The target is the transcriptional activator HlyU from Alphaproteobacteria, or possibly one domain of it: MSLFSKLFGGGGGGKSAAPQPVEYNGFHIIPEPMGADGGFRLAARIEREVNGETRSHHLIRADVIRDKAEAEKAAIEKAKQMIDQQGERIFD

The starting binder is a nanobody: EVQLVESGGRLVRTGGSLRLSCAASGFTDSIIAMGWFRQAPGKEREVVAARNLRIDAIWHADFVKGRFTISRDNAKNTVYLQMNSLKPEDTAVYYCAADADIRYGGGYIIRLYWGQGTQVTVSS

Co-folded model of the target and the binder:
């Protein structure tokens, strides 16, 4: 997980309102709800350490959900589905 | 590439205020987050404040507790650190840093970029 991803996830002895990262099958899922008309667009960054490098994939969907927490939860579930289907090929 | 240039560090008296700037250039659309670190003589570099530019989330270290505020210029790729009620313990080189998604093959690699630093000195 990248330096700032760890920080916003509660590391570093400070405070943040950012969503908590989720670990899934060796991947880290970082919800990134994007403000949009009517709520929050479903988005997440999927990270994995490969050979000392942080690889990432941007999951962005057209869906917008009014409640921020529900948008975060839905983005996590979509990310898990993608990981299940593609594994490390999500970085291809 | 992303380049970061800090400015605004100088000598101030205890209780004074100072505003630091960090201008980003290059592939700035790739920047995920920007923040400020500091390193006092004989100490390890420590994070002061950060801003996630995608979800607009702000983080401040507990030790600055309301004295320092990170902000950004929406029209420019610039972040600021407003430092108030400065103490001698705040004396340090202040560094700007950024995480950026760099395209690599069919995906991305996250890279951390650093500026060269700006000296802040707080006198008694």
């Amino acid at each position: 997980m990248s330096l700032f991803s760890k920080l916003f996830g509660g590391g570093g002895g400070g405070k943040s309102a950012a969503p908590q990262p989720v670990e899934y099958n060796g991947f880290h899922i970082i919800p990134e709800p994007m403000g949009a008309d009517g709520g929050f667009r479903l988005a997440a960054r999927i990270e994995r350490e490969v050979n000392g490098e942080t690889r990432s994939h941007h999951l962005i969907r057209a869906d917008v959900i009014r409640d921020k927490a529900e948008a975060e939860k839905a983005a996590i579930e979509k990310a898990k589905q993608m990981i299940d289907q593609q594994g490390e090929r999500i970085f291809d | 590439e992303v380049q970061l240039v800090e400015s605004g560090g100088r000598l101030v008296r205890t209780g004074g205020s100072l505003r630091l700037s960090c201008a980003a250039s290059g592939f700035t659309d790739s920047i995920i987050a920007m923040g400020w670190f500091r390193q006092a003589p004989g100490k390890e570099r420590e994070v002061v404040a950060a801003r996630n530019l995608r979800i607009d989330a702000i983080w401040h270290a507990d030790f600055v507790k309301g004295r320092f505020t990170i902000s950004r210029d929406n029209a420019k790729n610039t972040v600021y650190l407003q430092m108030n009620s400065l103490k001698p313990e705040d004396t340090a080189v202040y560094y700007c840093a950024a995480d950026a998604d760099i395209r690599y093959g069919g995906g991305y690699i996250i890279r951390l970029y650093w500026g060269q630093g700006t000296q802040v000195t707080v006198s008694s």

The site includes a short target helix carrying Leu3, Phe4, Leu7 and Phe8, the glycine-rich stretch after it, and strands bearing Arg45 and residues 53 to 58. Numbering runs sequentially along each chain, without an antibody scheme. All structures and binding effects here are predictions and may be mistaken. Each variant mutates the incumbent, the best nanobody so far.

What happens with Ala57→Ser, in CDR2, where the alanine rests against target Phe8 and Ala18? The predicted effect is neutral, and the starting design remains the incumbent. Serine keeps only the contact with Ala18, so the other may contribute little.

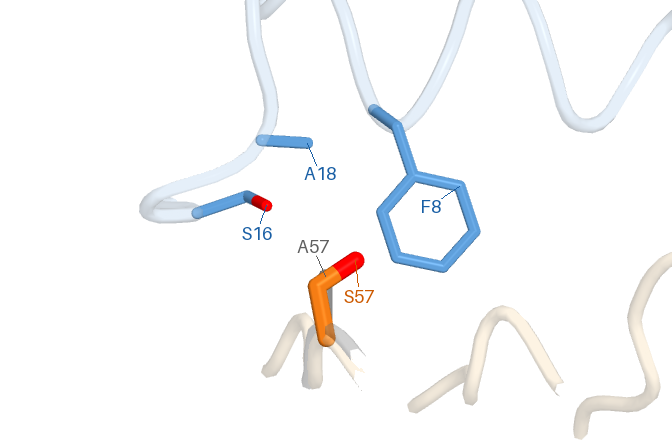
Ala57→Ser beside target Phe8, Ser16 and Ala18, with the old side chain gray, the new one orange and target residues blue. Dashes in these pictures mark polar contacts in a single prediction; the description keeps to bonds found in a majority of the models.

Met34, in CDR1, only grazes target Phe4, so what does Met34→Phe do? It brings a predicted loss, and no reliable binding arrangement emerges. Such a faint contact hardly explains this; perhaps the rigid ring disturbs the nanobody's own packing.

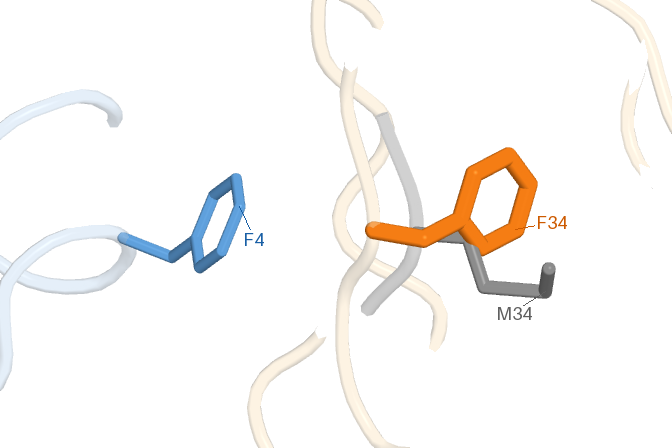
Met34→Phe near target Phe4.

What about Tyr104→Ile, which replaces a CDR3 ring lying against target Arg55? Predicted binding is essentially unchanged, and the incumbent stays. Isoleucine makes no consistent contact with the target, suggesting that the ring's contribution is dispensable.

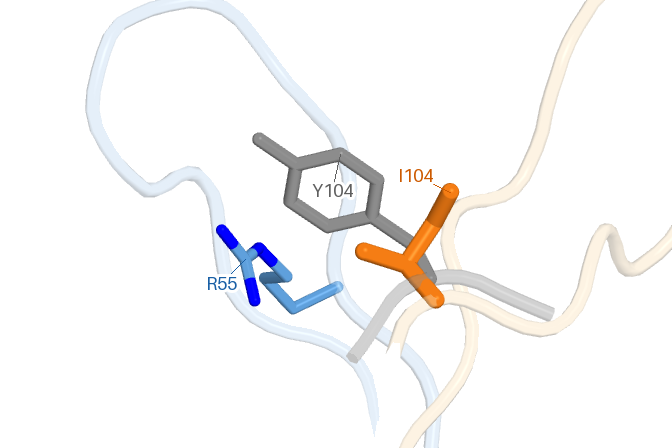
Tyr104→Ile beside target Arg55.

The nanobody's Ala50 touches target Phe4 and Phe8, while its Asp101 hydrogen-bonds to target Ser56 and His58. How does Ala50→Asn/Asp101→Asn fare? The predicted loss is large, and the complex cannot be modelled with confidence. A polar amide may sit badly among aromatic rings, or the lost charge may matter, but the pair cannot tell us which.

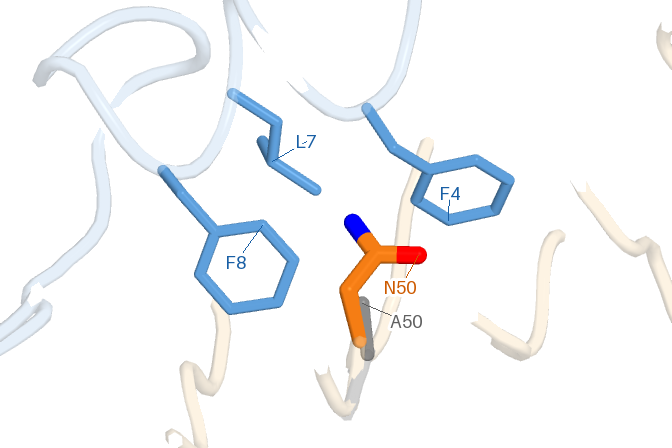
Ala50→Asn, overlaid on the incumbent's pose, with target Phe4, Leu7 and Phe8.

Ile110, in CDR3, nestles among target Ser2, Glu47, Thr54 and Ser56, pairing its backbone with that of Thr54. What follows from Ile110→Gln? The predicted effect is strongly negative, with no dependable pose. Although these neighbours are polar, their carbon atoms probably form a niche suited to a compact hydrophobic side chain.

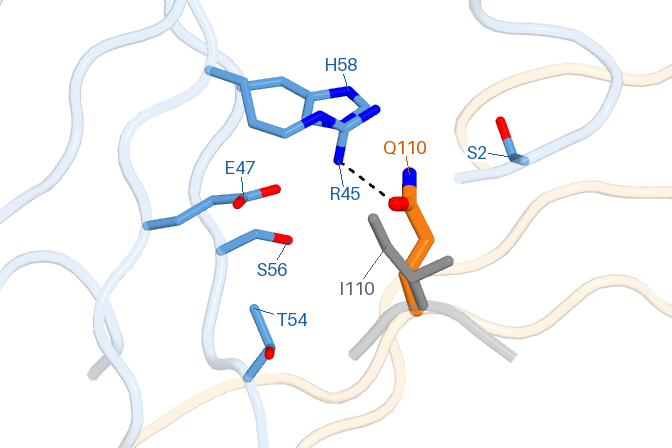
Ile110→Gln among target Ser2, Arg45, Glu47, Thr54, Ser56 and His58.

What would you expect of Ile55→Trp, where the CDR2 isoleucine meets target Ala18 and Glu32? The result is a predicted loss. The nanobody's placement becomes uncertain, possibly because the indole is too bulky for this space.

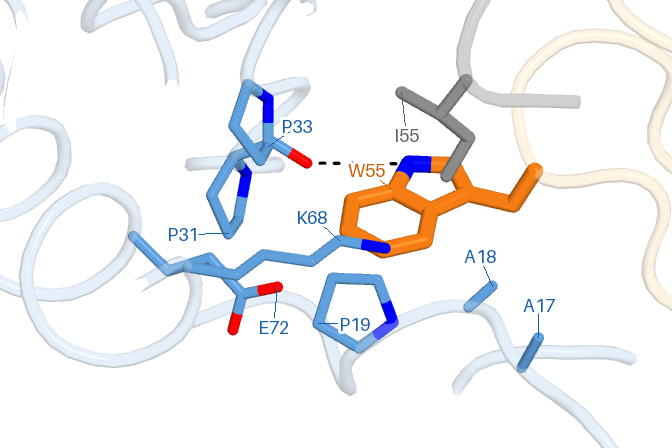
Ile55→Trp near target Ala17, Ala18, Pro19, Pro31 and Pro33.

Next door, the nanobody's Arg54 hydrogen-bonds to target His58 but sits near another positive charge, target Arg45. Which way does Arg54→Leu tip the balance? Toward a large predicted loss, without a convincing complex. Any relief from repulsion seems to be outweighed by giving up a long, polar side chain.

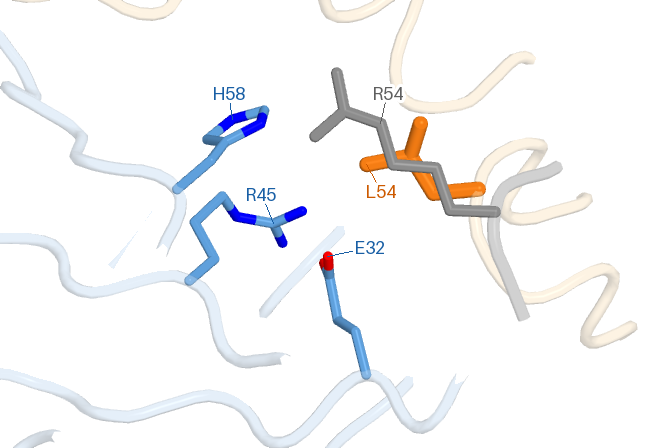
Arg54→Leu with target Glu32, Arg45 and His58.

Asp99, in CDR3, hydrogen-bonds to target Ser2 and the backbone of Phe4, and also leans on Phe4. What if it changes along with the isoleucine facing target Ala18 and Glu32, in Ile55→Thr/Asp99→Gly? The predicted effect is sharply negative, and the binding geometry is unresolved. Glycine has no carboxylate and threonine offers less hydrophobic surface, so either could be responsible.

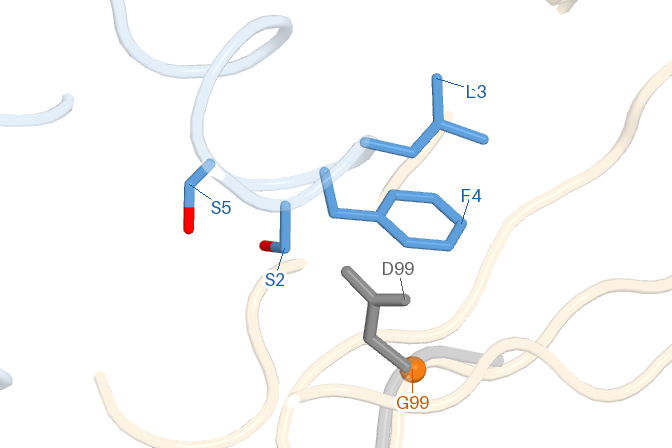
Asp99→Gly, overlaid on the incumbent's pose, with target Ser2, Leu3, Phe4 and Ser5.

Trp59, in CDR2, spreads across target Leu7, Phe8, Gly12, Gly14, Lys15 and Ser16. How does Trp59→Tyr compare? Predicted binding holds level, so the tryptophan stays. Tyrosine keeps most of the packing and hydrogen-bonds to the backbones of target Gly12 and Gly14. That may offset a lost backbone bond between nanobody Asp62 and target Gly13.

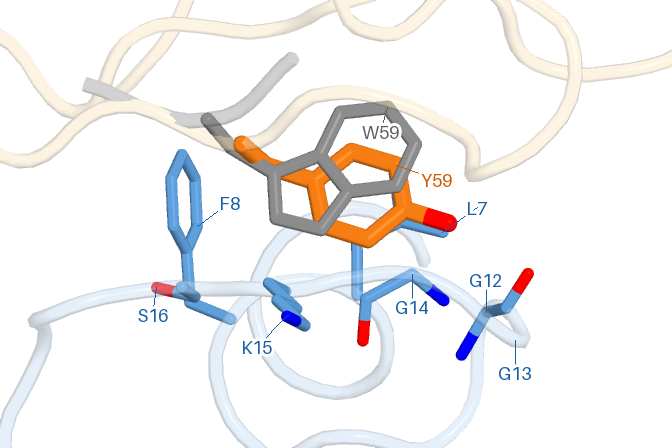
Trp59→Tyr against target Leu7, Phe8 and Gly12 through Ser16.

And Arg54→Gly, which removes the side chain near target His58 and Arg45 altogether? This gives a predicted loss, milder than with leucine, and again no trustworthy pose. Arginine apparently supplies something useful, and a greasy substitute may suit these polar surroundings even less than a gap does.

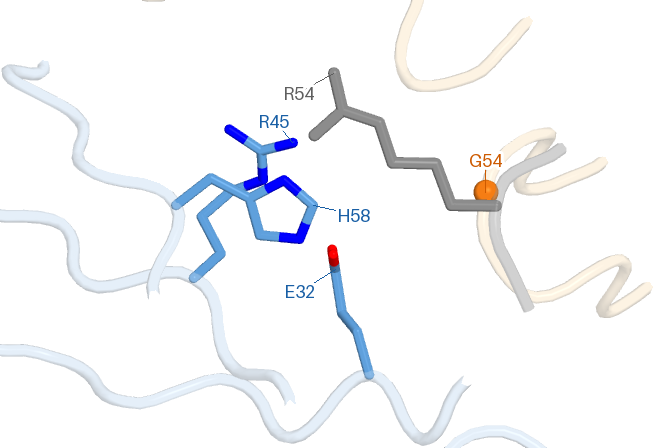
Arg54→Gly with target Glu32, Arg45 and His58.

What does Asp99→Asn do, keeping the shape that meets target Ser2 and Phe4 while neutralizing it? The predicted loss is large, and no clear binding mode remains. The likely reason is charge: this position faces the start of the target helix, where exposed backbone NH groups favor a carboxylate.

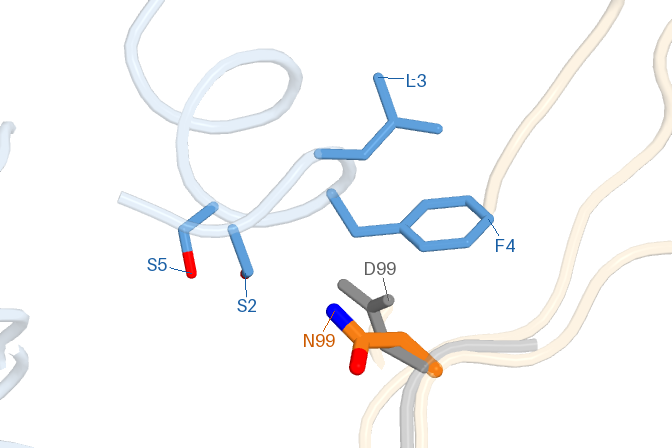
Asp99→Asn, overlaid on the incumbent's pose, beside target Ser2 through Ser5.

How about Trp59→Val, a small side chain in place of the ring covering the target's helix and glycine-rich stretch? There is no appreciable predicted change, and the incumbent stands. Valine still reaches target Phe8, Gly14, Lys15 and Ser16, though nanobody His60 and Asp62 lose their backbone bonds to the target. A ring appears optional here.

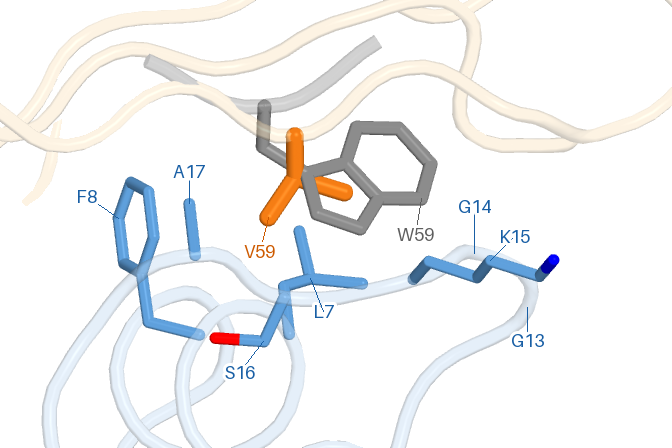
Trp59→Val against target Leu7, Phe8 and Gly13 through Ala17.

Take both CDR3 aspartates, one bonded to target Ser2 and Phe4, the other to target Ser56 and His58. What comes of Asp99→Ile/Asp101→Glu? A large predicted loss, with the complex left in doubt. Removing the charge at 99 would fit the asparagine result, but the longer acid at 101 may also contribute.

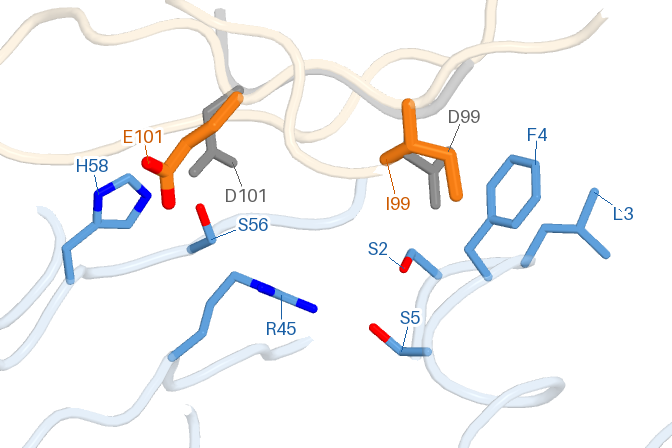
Asp99→Ile/Asp101→Glu, overlaid on the incumbent's pose, with target Ser2, Phe4, Arg45, Ser56 and His58.

The nanobody's Ala33 touches target Phe4, and its Asn52 touches target Phe8. Where does Ala33→Ser/Asn52→Arg land? The predicted effect is positive, and this variant becomes the incumbent. Both contacts persist, and Arg52 forms a salt bridge with target Glu32 despite lying near target Arg45. Nanobody Arg54 and Ile55 gain packing, while Asp99 loses its bond to the target backbone. The salt bridge plausibly helps, but neither mutation is tested alone.

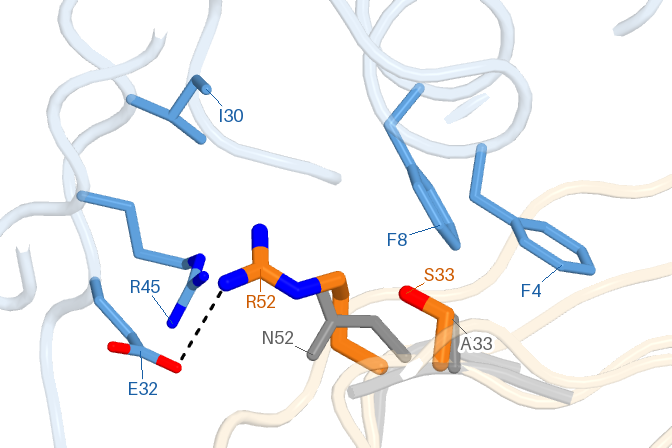
Ala33→Ser/Asn52→Arg with target Phe4, Phe8, Ile30, Glu32 and Arg45.

Gly35, in CDR1, scarcely reaches target Phe4. What does Gly35→Tyr bring? A predicted loss. Tyrosine does contact target Leu3, Phe4 and Leu7, and even hydrogen-bonds to the Phe4 backbone. However, nanobody Phe37 loses its hold on Phe4, and Ile55 and Asp62 also give up packing, so the ring may displace a better fit.

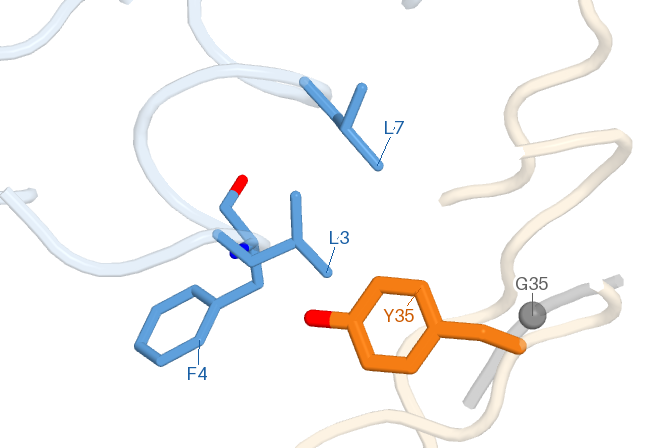
Gly35→Tyr beside target Leu3, Phe4 and Leu7.

In the incumbent, Asp99 still bonds to target Ser2 and leans on Phe4. What difference does one methylene make, in Asp99→Glu? The predicted gain is large, giving a new incumbent. Glutamate keeps those contacts and adds hydrogen bonds to the backbones of target Leu3 and Phe4. Its extra reach probably lets the same charge cap the helix more effectively.

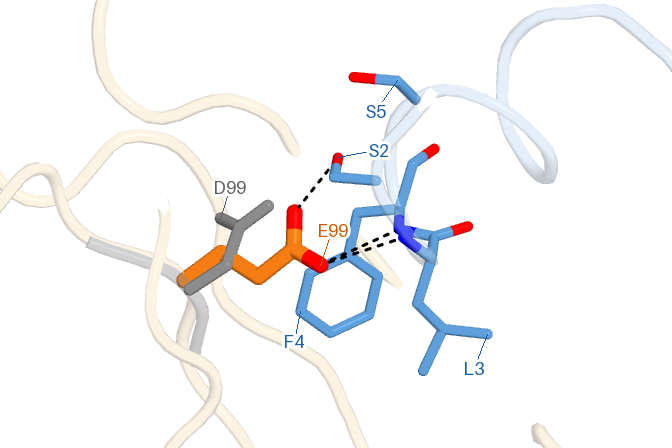
Asp99→Glu with target Ser2, Leu3, Phe4 and Ser5.

Nanobody Ile55 now lies against target Pro19, Glu32, Pro33 and Met34. What if it changes together with the helix-capping glutamate, in Ile55→Gly/Glu99→Asp? The predicted effect is strongly negative, and no pose is well supported. Undoing the previous mutation probably accounts for some of this, leaving glycine's share unknown.

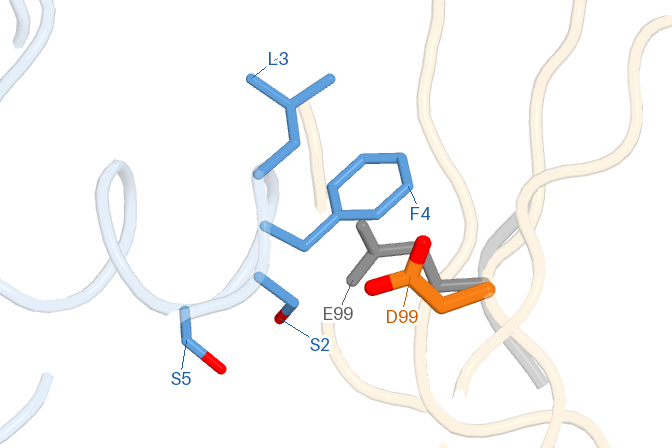
Glu99→Asp with target Ser2, Leu3, Phe4 and Ser5.

Gly107, in CDR3, just brushes target Phe91. How does Gly107→Lys turn out? It yields a predicted gain and takes over as incumbent. Lysine lies along target Arg55 and Phe91 and forms a salt bridge with target Asp92, while nanobody Tyr108 gains a backbone bond to Phe91. These additions seem to outweigh the like charge of Arg55 and the contacts lost elsewhere, including hydrogen bonds from nanobody Arg54 to target His58 and from nanobody Asp101 to target Ser56.

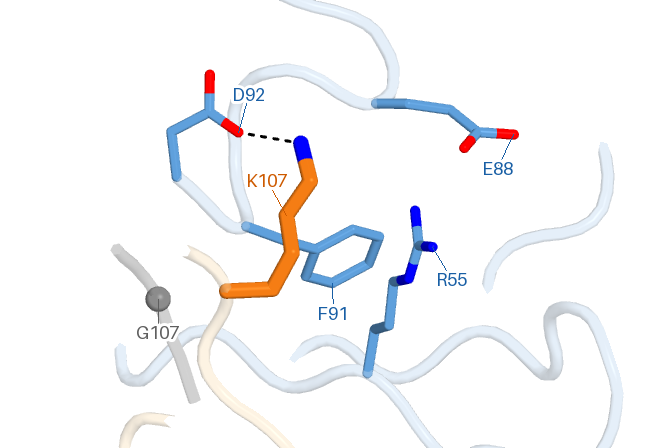
Gly107→Lys with target Arg55, Glu88, Phe91 and Asp92.

What does an isomer do in the niche formed by target Ser2, Glu47, Thr54 and Ser56, as in Ile110→Leu? The predicted effect is negative. Leucine keeps the backbone pairing but no longer touches Ser2, and nanobody Glu99 loses its bonds to the helix backbone, although some contacts return elsewhere. Isoleucine's branching may help seat the start of the target helix.

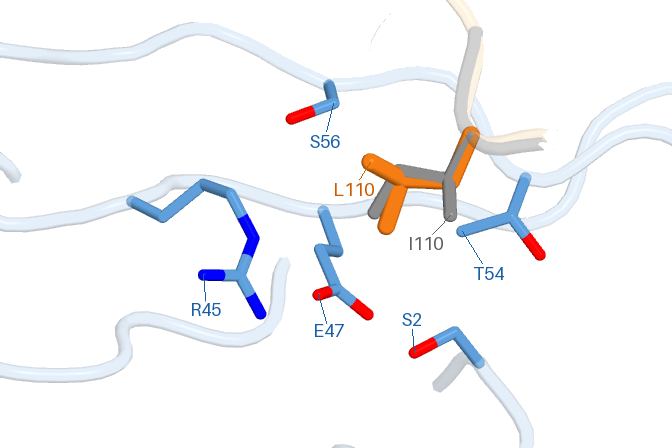
Ile110→Leu among target Ser2, Arg45, Glu47, Thr54 and Ser56.

The best design overall carries Ala33→Ser/Asn52→Arg/Asp99→Glu/Gly107→Lys, with a confidently modelled interface and a large predicted gain over the start: EVQLVESGGRLVRTGGSLRLSCAASGFTDSIISMGWFRQAPGKEREVVAARRLRIDAIWHADFVKGRFTISRDNAKNTVYLQMNSLKPEDTAVYYCAAEADIRYGGKYIIRLYWGQGTQVTVSS

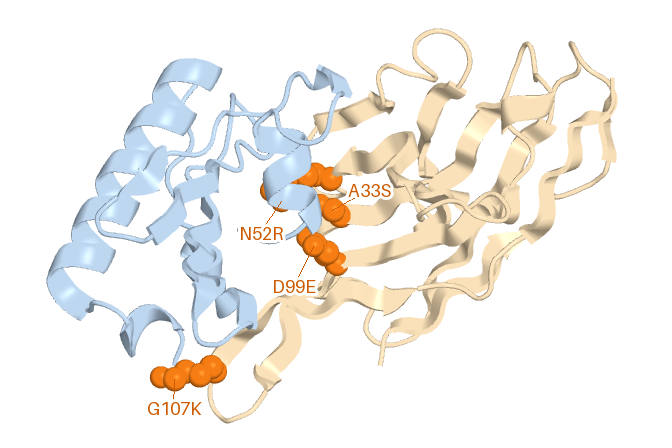
The final complex, with the target pale blue, the nanobody pale orange and the side chains that differ from the start as orange spheres.

So what does this target want from a binder? The predictions most clearly favor an acid at nanobody position 99, preferably glutamate, to cap the target helix, and isoleucine at 110, where CDR3 pairs with a target strand. Nanobody Phe37, Val47 and Ala50 cover the helix's hydrophobic face, while Ile55 supplies mid-sized hydrophobic packing around target Pro33.

The predictions also favor lysine at 107, within reach of target Asp92, arginine at 54, and the pairing of Ser33 with Arg52. In the final model Arg52 hydrogen-bonds to target Ser5 and no longer bridges to Glu32, so that salt bridge may be inessential. Positions 57, 59 and 104 accept the substitutions tried.

The changes to avoid, by these predictions, are neutralizing position 99, putting leucine or glycine at 54, swapping Ile110 for glutamine or even leucine, and adding aromatic bulk at 34, 35 or 55.